A tryptophan in a loop, with prolines, a valine and a tyrosine nearby and charged residues around them, marks this site on ADP-ribosylation/crystallin J1 from Caulobacter. The binder is a nanobody, and each chain is numbered sequentially. All structures and outcomes here come from computational predictions of the interface, not from measurement.

Target sequence: MTSVTLYQPVGLEELQAIKASDWRAFPPHDIEQPVFRPVTSEAFAAQLARDWNAAHTTYRRGYVVQFAVSKTFLDAYENKVSGTPGHEEYWIPSEDLSLLNAAIQGQIAVAGTFAGHDAEYRKLNETHA

Starting nanobody: QVQLVESGGGLVQAGGSLRLSCAASGFTDRVWRMEWYRQAPGKEREGVAYINRYGHGTRYADSVKGRFTISRDNAKNTVYLQMNSLKPEDTAVYYCNVQVLDFAGKSDGYWGQGTQVTVSA

Predicted structure:
Amino acid sequence: MTSVTLYQPVGLEELQAIKASDWRAFPPHDIEQPVFRPVTSEAFAAQLARDWNAAHTTYRRGYVVQFAVSKTFLDAYENKVSGTPGHEEYWIPSEDLSLLNAAIQGQIAVAGTFAGHDAEYRKLNETHA
Amino acid sequence: QVQLVESGGGLVQAGGSLRLSCAASGFTDRVWRMEWYRQAPGKEREGVAYINRYGHGTRYADSVKGRFTISRDNAKNTVYLQMNSLKPEDTAVYYCNVQVLDFAGKSDGYWGQGTQVTVSA
């Protein structure tokens, strides 16, 4: 079965919820964010996490997680939201998040993190067990 | 410039059918959901049905389940509402709404002008 690796920028609360699921599921989405938008590039996810942290004055850290999802599931959502090559994302409406979670292969892993505003992205070991 | 144009409303006897259309033009490819609402005189506007951009995430108000079907034609950027077994309480102005993601991931709604549906006893 073919899988696609995707990346998602998350904050600390989201990361804690992912951890509580034994690294197997994303939590329900914020009502103000009605579409789950994972991206195809770690570098792009890192940029989004950096931009989010720079725009907020809270104590949240930026994290990038990675996960593999079946290509069969993802083909139903194949919709390149146009942009610069390498800045592609999928749009998964929040009502379909449980279907996405069921299509994740293996565990969600932390790819990297930021500490505070404008801090450089620090790549981490990706394996959780 | 963005436009939403509803059509297909009219007068119909109870038990009859109508098919509403909403043609969307001028929108970017950031549309993620298309919706139908209705508003009867003296009442608040209420959601009737919605469909996501992929055509498989449909939802209906309880009062219309089994009678109304939302669908879309991706090639024409048009959403439809097939209304069967119409009842006098379905009488309302029906509005199309299109939900567009901004770059921050928040959704903004755009409304059509509405089309009148009148169901006589």

At the start, the binder's R30, W32, Y54 and L101 lie against that tryptophan, the target's W91. The binder's R33 and K106 form salt bridges with the target's E95 and E32, respectively. Each round edits the baseline, the best design so far.

What happens with Y54→Q and G55→K in CDR2? The pair is computed to be favorable and becomes the baseline. Glutamine gives up tyrosine's contacts with the target's N79 and W91, stays against Y77 and P93, and hydrogen-bonds to D96. Unlike glycine, K55 engages the target, meeting A76 backbone to backbone. The binder's Y50 and N52 also gain hydrogen bonds to the target's E95. The added polar contacts may explain the gain, but neither edit is isolated.

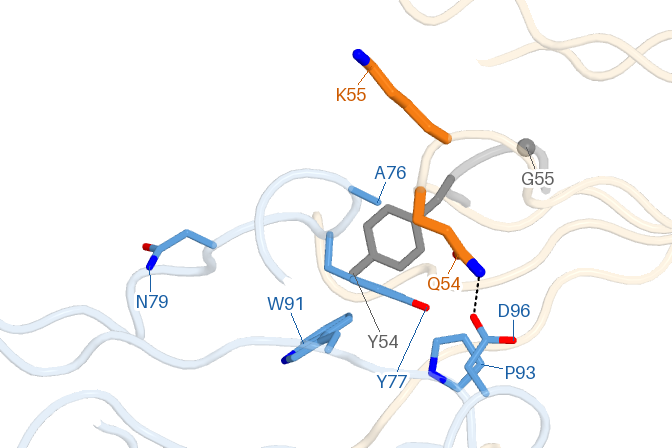
Y54→Q and G55→K near the target's A76, Y77, W91 and D96, with old side chains gray, new ones orange and target residues blue. Here and below, any dashes link polar atoms that lie close in one sampled model; the discussion ignores those that don't recur across predictions.

How does the design fare with R30→E in CDR1 and L101→I in CDR3? It is a far poorer predicted binder, and the baseline stays. R30 rests on the target's W91, close to the like charge of R37, while L101 touches V35 and W91. Glutamate might seem to relieve the repulsion, but the variant cannot be placed reliably, so either edit could be responsible.

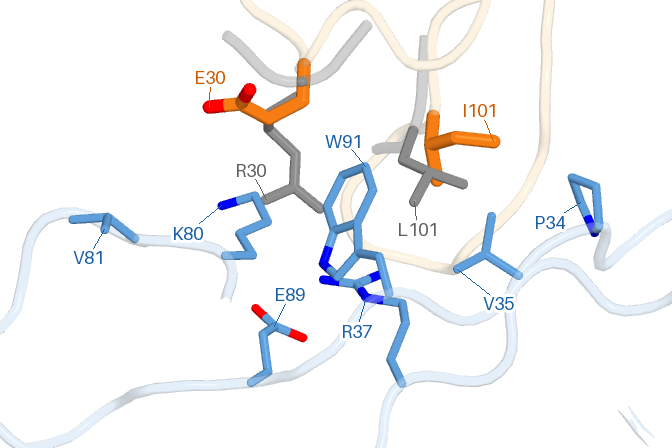
R30→E and L101→I near the target's V35, R37 and W91.

What follows from D29→T in CDR1 and F103→V in CDR3? Together they are predicted to be severely damaging and are dropped. The original residues use their backbones to hydrogen-bond to the target's K80 and R37, respectively. Both replacements branch close to the backbone and might distort the loops, though no dependable structure emerges to show this.

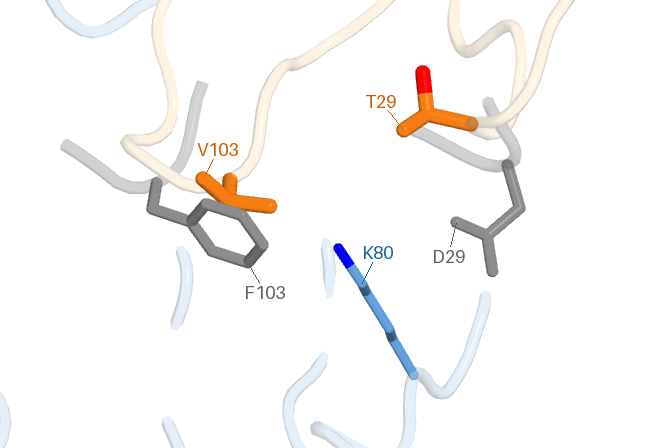
D29→T and F103→V, with the target's K80.

Does T28→I in CDR1 make a difference? It is predicted to be advantageous and joins the baseline. Neither threonine nor isoleucine holds a steady contact with the target. Elsewhere, the binder's Y50 settles against the target's E95, but the contacts do not explain how the edit helps.

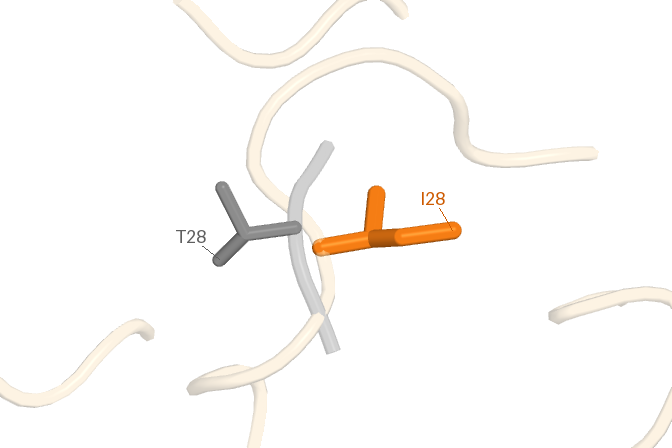
T28→I, with no target residue close enough to be drawn.

What about N52→H and Q54→Y in CDR2, with S107→T in CDR3? The result is a better predicted binder, and all three carry forward. H52 keeps asparagine's contact with the target's P93 but loses its hydrogen bond to E95. The restored Y54 leaves Y77, P93 and D96 to lie against K80 and W91, bonding backbone to backbone with E78. T107 rests on the target's P34, which serine only grazed.

The binder's K55 now lies along the target's Y77 and P93 and forms a salt bridge with D96, while the binder's R33 loses its bridge to E95. The rearrangement seems to pay overall, with no single edit clearly responsible.

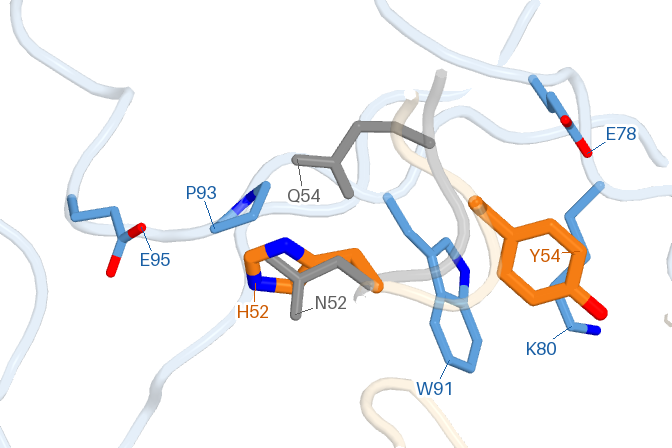
Q54→Y and N52→H near the target's E78, K80, W91 and P93, with the old binder laid onto the new pose.

Where do H52→Y and K55→L in CDR2, plus G105→I in CDR3, lead? The combination is computed to be highly unfavorable, with no trustworthy placement, and is discarded. Leucine cannot replace lysine's salt bridge to the target's D96. Tyrosine adds bulk where histidine meets P93, as does isoleucine where glycine skims E32, Q33, P34 and R37. Any of these could contribute.

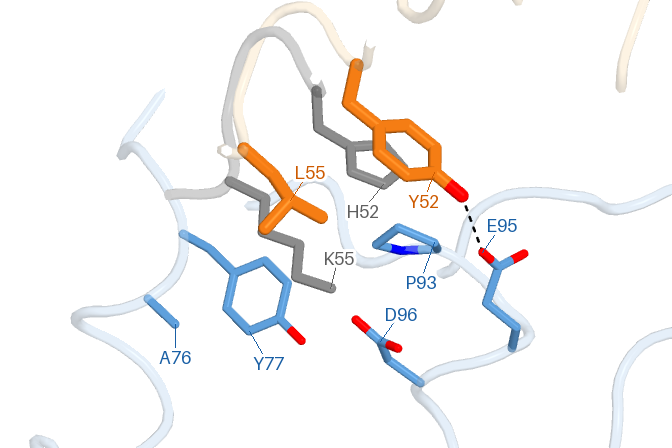
K55→L and H52→Y near the target's Y77, P93 and D96.

How do Y54→R in CDR2 and G105→P in CDR3 turn out? They give a much poorer predicted binder and are not kept. Arginine replaces the ring lying on the target's W91 and K80, potentially bringing like charges together, while proline stiffens a flexible spot. Both explanations are tentative, since the binding geometry is unresolved.

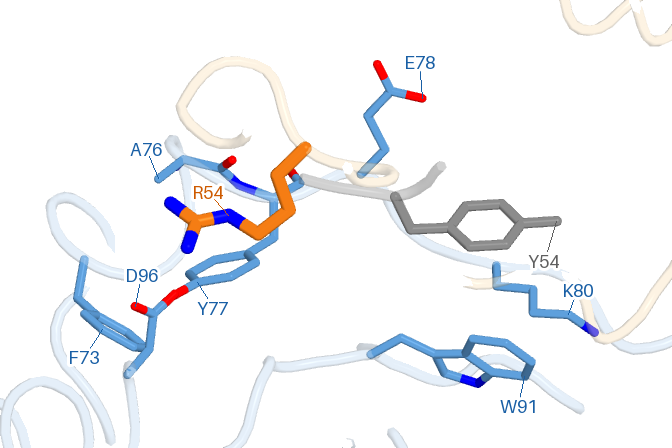
Y54→R near the target's E78, K80 and W91, with the variant laid onto the earlier pose.

What is the effect of D29→S in CDR1 with L101→K in CDR3? The pair is predicted to be very damaging, leaving the baseline unchanged. Serine cannot form the salt bridge that D29 now makes with the target's K80. Lysine brings a positive charge where leucine nestles against P34, V35, W91 and the positive R37. The chemistry looks mismatched at both positions, but no reliable complex is obtained.

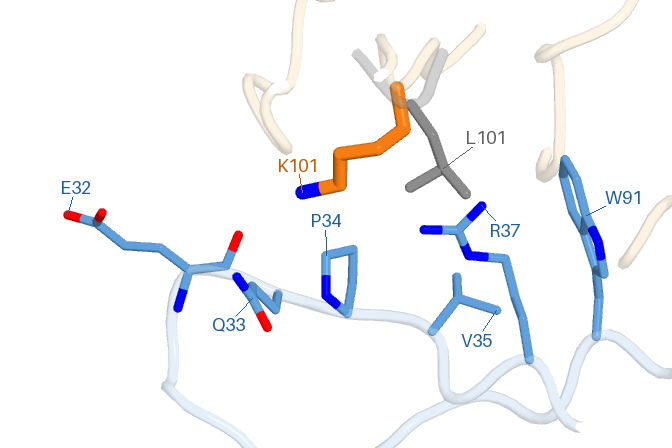
L101→K near the target's P34, V35, R37 and W91, with the variant laid onto the earlier pose.

What comes of D29→Y in CDR1 and Y54→G in CDR2? This is computed to be strongly unfavorable and is set aside. It removes both the acid that pairs with the target's K80 and the ring that lies against K80 and W91. Losing that combined grip may be why the nanobody finds no convincing position.

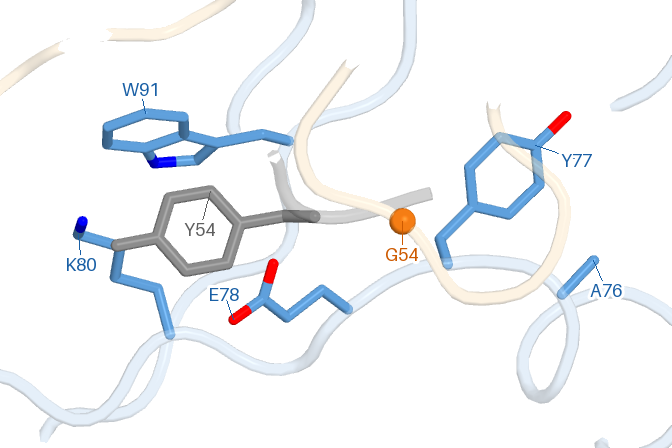
Y54→G near the target's E78, K80 and W91.

Suppose CDR2 takes H52→N and K55→G, restoring its starting residues? The design is a far poorer predicted binder, with an uncertain placement, so the baseline holds. Glycine cannot supply lysine's contacts with the target's Y77, P93 and D96. Asparagine touched P93 earlier, as histidine does now, which casts more suspicion on the loss of lysine. Yet the starting design docks with both residues, so the contacts do not fully explain the drop.

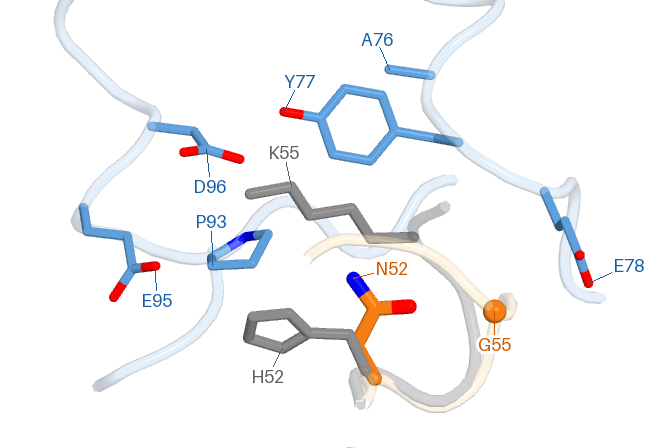
H52→N and K55→G near the target's Y77, P93 and D96, with the variant laid onto the earlier pose.

How does the interface respond to R30→Y in CDR1 and K106→T in CDR3? The edits are predicted to be heavily damaging and are left behind. Tyrosine keeps contact with the target's W91 and rests against R37 without arginine's like charge. Threonine still touches the target's E32, but the salt bridge disappears. That is the clearest loss, although a cost from replacing R30 cannot be excluded.

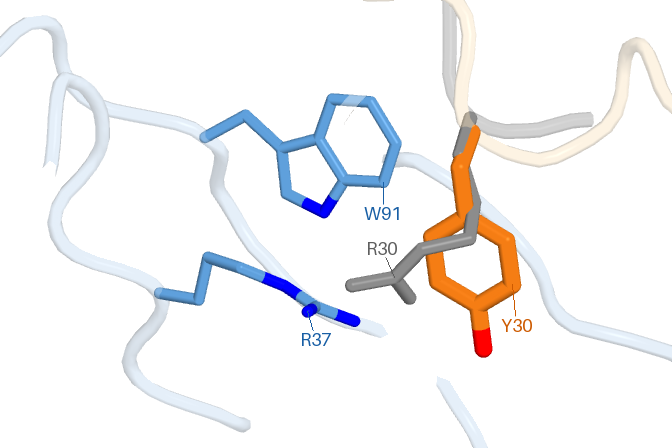
R30→Y beside the target's R37 and W91.

What does Y54→F in CDR2 do on its own? It is predicted to be tolerated, performing about the same, and the baseline retains tyrosine. Phenylalanine preserves the backbone bond with the target's E78 and the contacts with K80 and W91. The hydroxyl therefore appears dispensable in this pose.

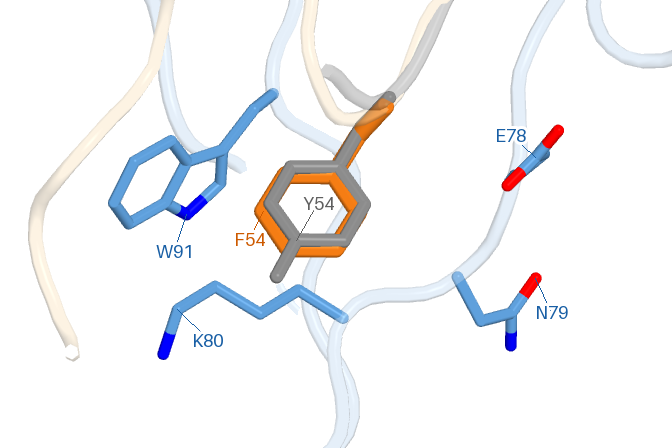
Y54→F near the target's E78, K80 and W91.

What happens when CDR3 receives G105→D and D108→H? The change is computed to be favorable, and both edits enter the baseline. Where glycine only brushed the surface, aspartate forms salt bridges with the target's R37 and R61, while the binder's L101 loses touch with R37. Position 108 has no steady target contact before or after. The new charge pairing is the likeliest explanation, although the edits are not tested separately.

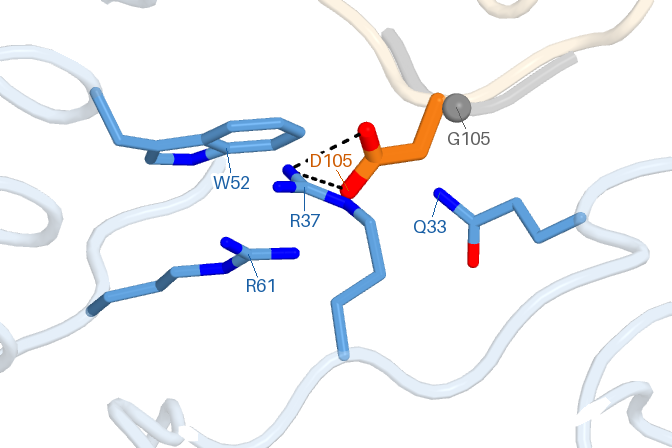
G105→D near the target's Q33, R37, W52 and R61.

How does K55→T in CDR2 compare? It makes a poorer predicted binder, so lysine stays. Threonine still meets the target's Y77 and P93 and hydrogen-bonds to the backbone of A76, but the salt bridge with D96 is gone. The binder's neighboring H56 also loses contacts with the target's A76 and E78. Lysine's reach and charge seem to support this stretch of the loop.

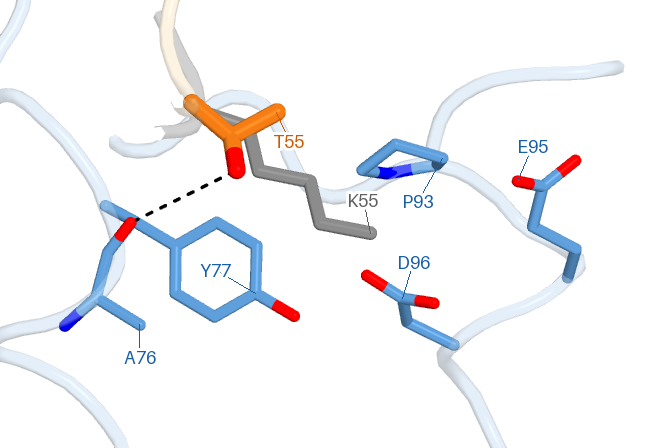
K55→T near the target's A76, Y77, P93 and D96.

What results from R30→H in CDR1 with Y54→P in CDR2? The pair is computed to be deeply unfavorable and is not adopted. Both original side chains touch the target's W91. Histidine is shorter than arginine, and proline lacks both an aromatic ring and a backbone NH, which might disturb the pairing with the target's E78. The docking is too uncertain to separate these effects.

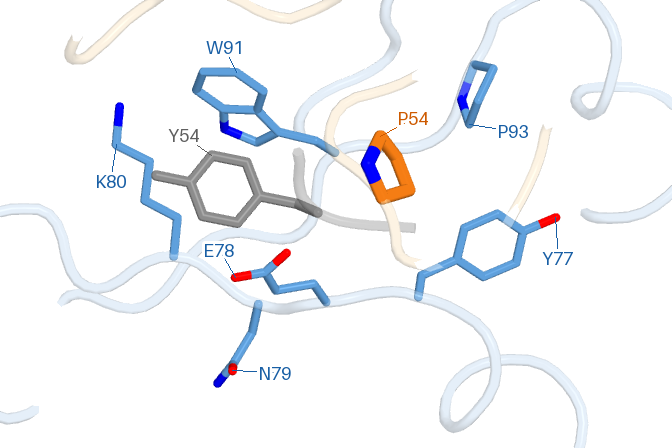
Y54→P near the target's E78, K80 and W91.

The best design overall is the baseline that emerges from the G105→D and D108→H round, which also carries T28→I, N52→H, G55→K and S107→T. It is a far better predicted binder than the start, with a confidently modelled interface.

Final nanobody: QVQLVESGGGLVQAGGSLRLSCAASGFIDRVWRMEWYRQAPGKEREGVAYIHRYKHGTRYADSVKGRFTISRDNAKNTVYLQMNSLKPEDTAVYYCNVQVLDFADKTHGYWGQGTQVTVSA

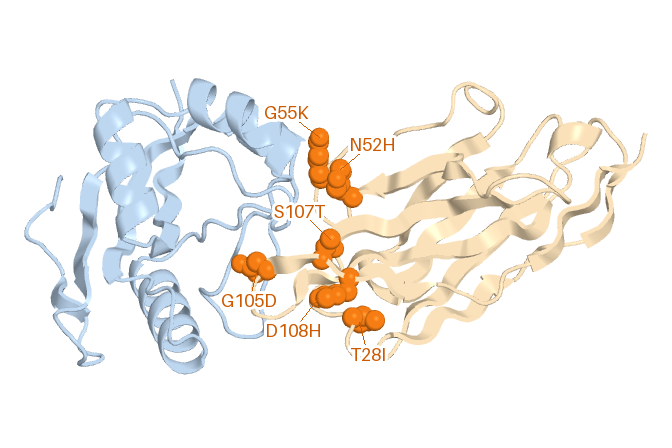
The final complex, with the target pale blue, the binder pale orange and side chains that differ from the start as orange spheres.

What, then, does this target want? The predictions favor covering its P34, V35 and W91 with large nonpolar side chains, here the binder's W32 and L101, with R30 also against W91 and T107 against P34. Binder position 54 suits tyrosine or phenylalanine in the final pose, although glutamine serves in an earlier one. The binder's H52 covers the target's P93, and its H56 bonds with A76 and E78.

Around this center, the predictions favor complementary charges. The binder's K55, R72 and K106 meet the target's D96, E78 and E32, respectively, while the binder's D29 meets K80 and its D105 meets R37 and R61. Of these pairings, only the one at position 55 is probed by a lone edit.

The predictions argue against removing those charges, placing a charge at 101, or using glycine, proline or arginine at 54. Replacing R30 merely to escape the target's R37 also finds no support. Most of these cautions come from combined edits, so they remain provisional for any single position.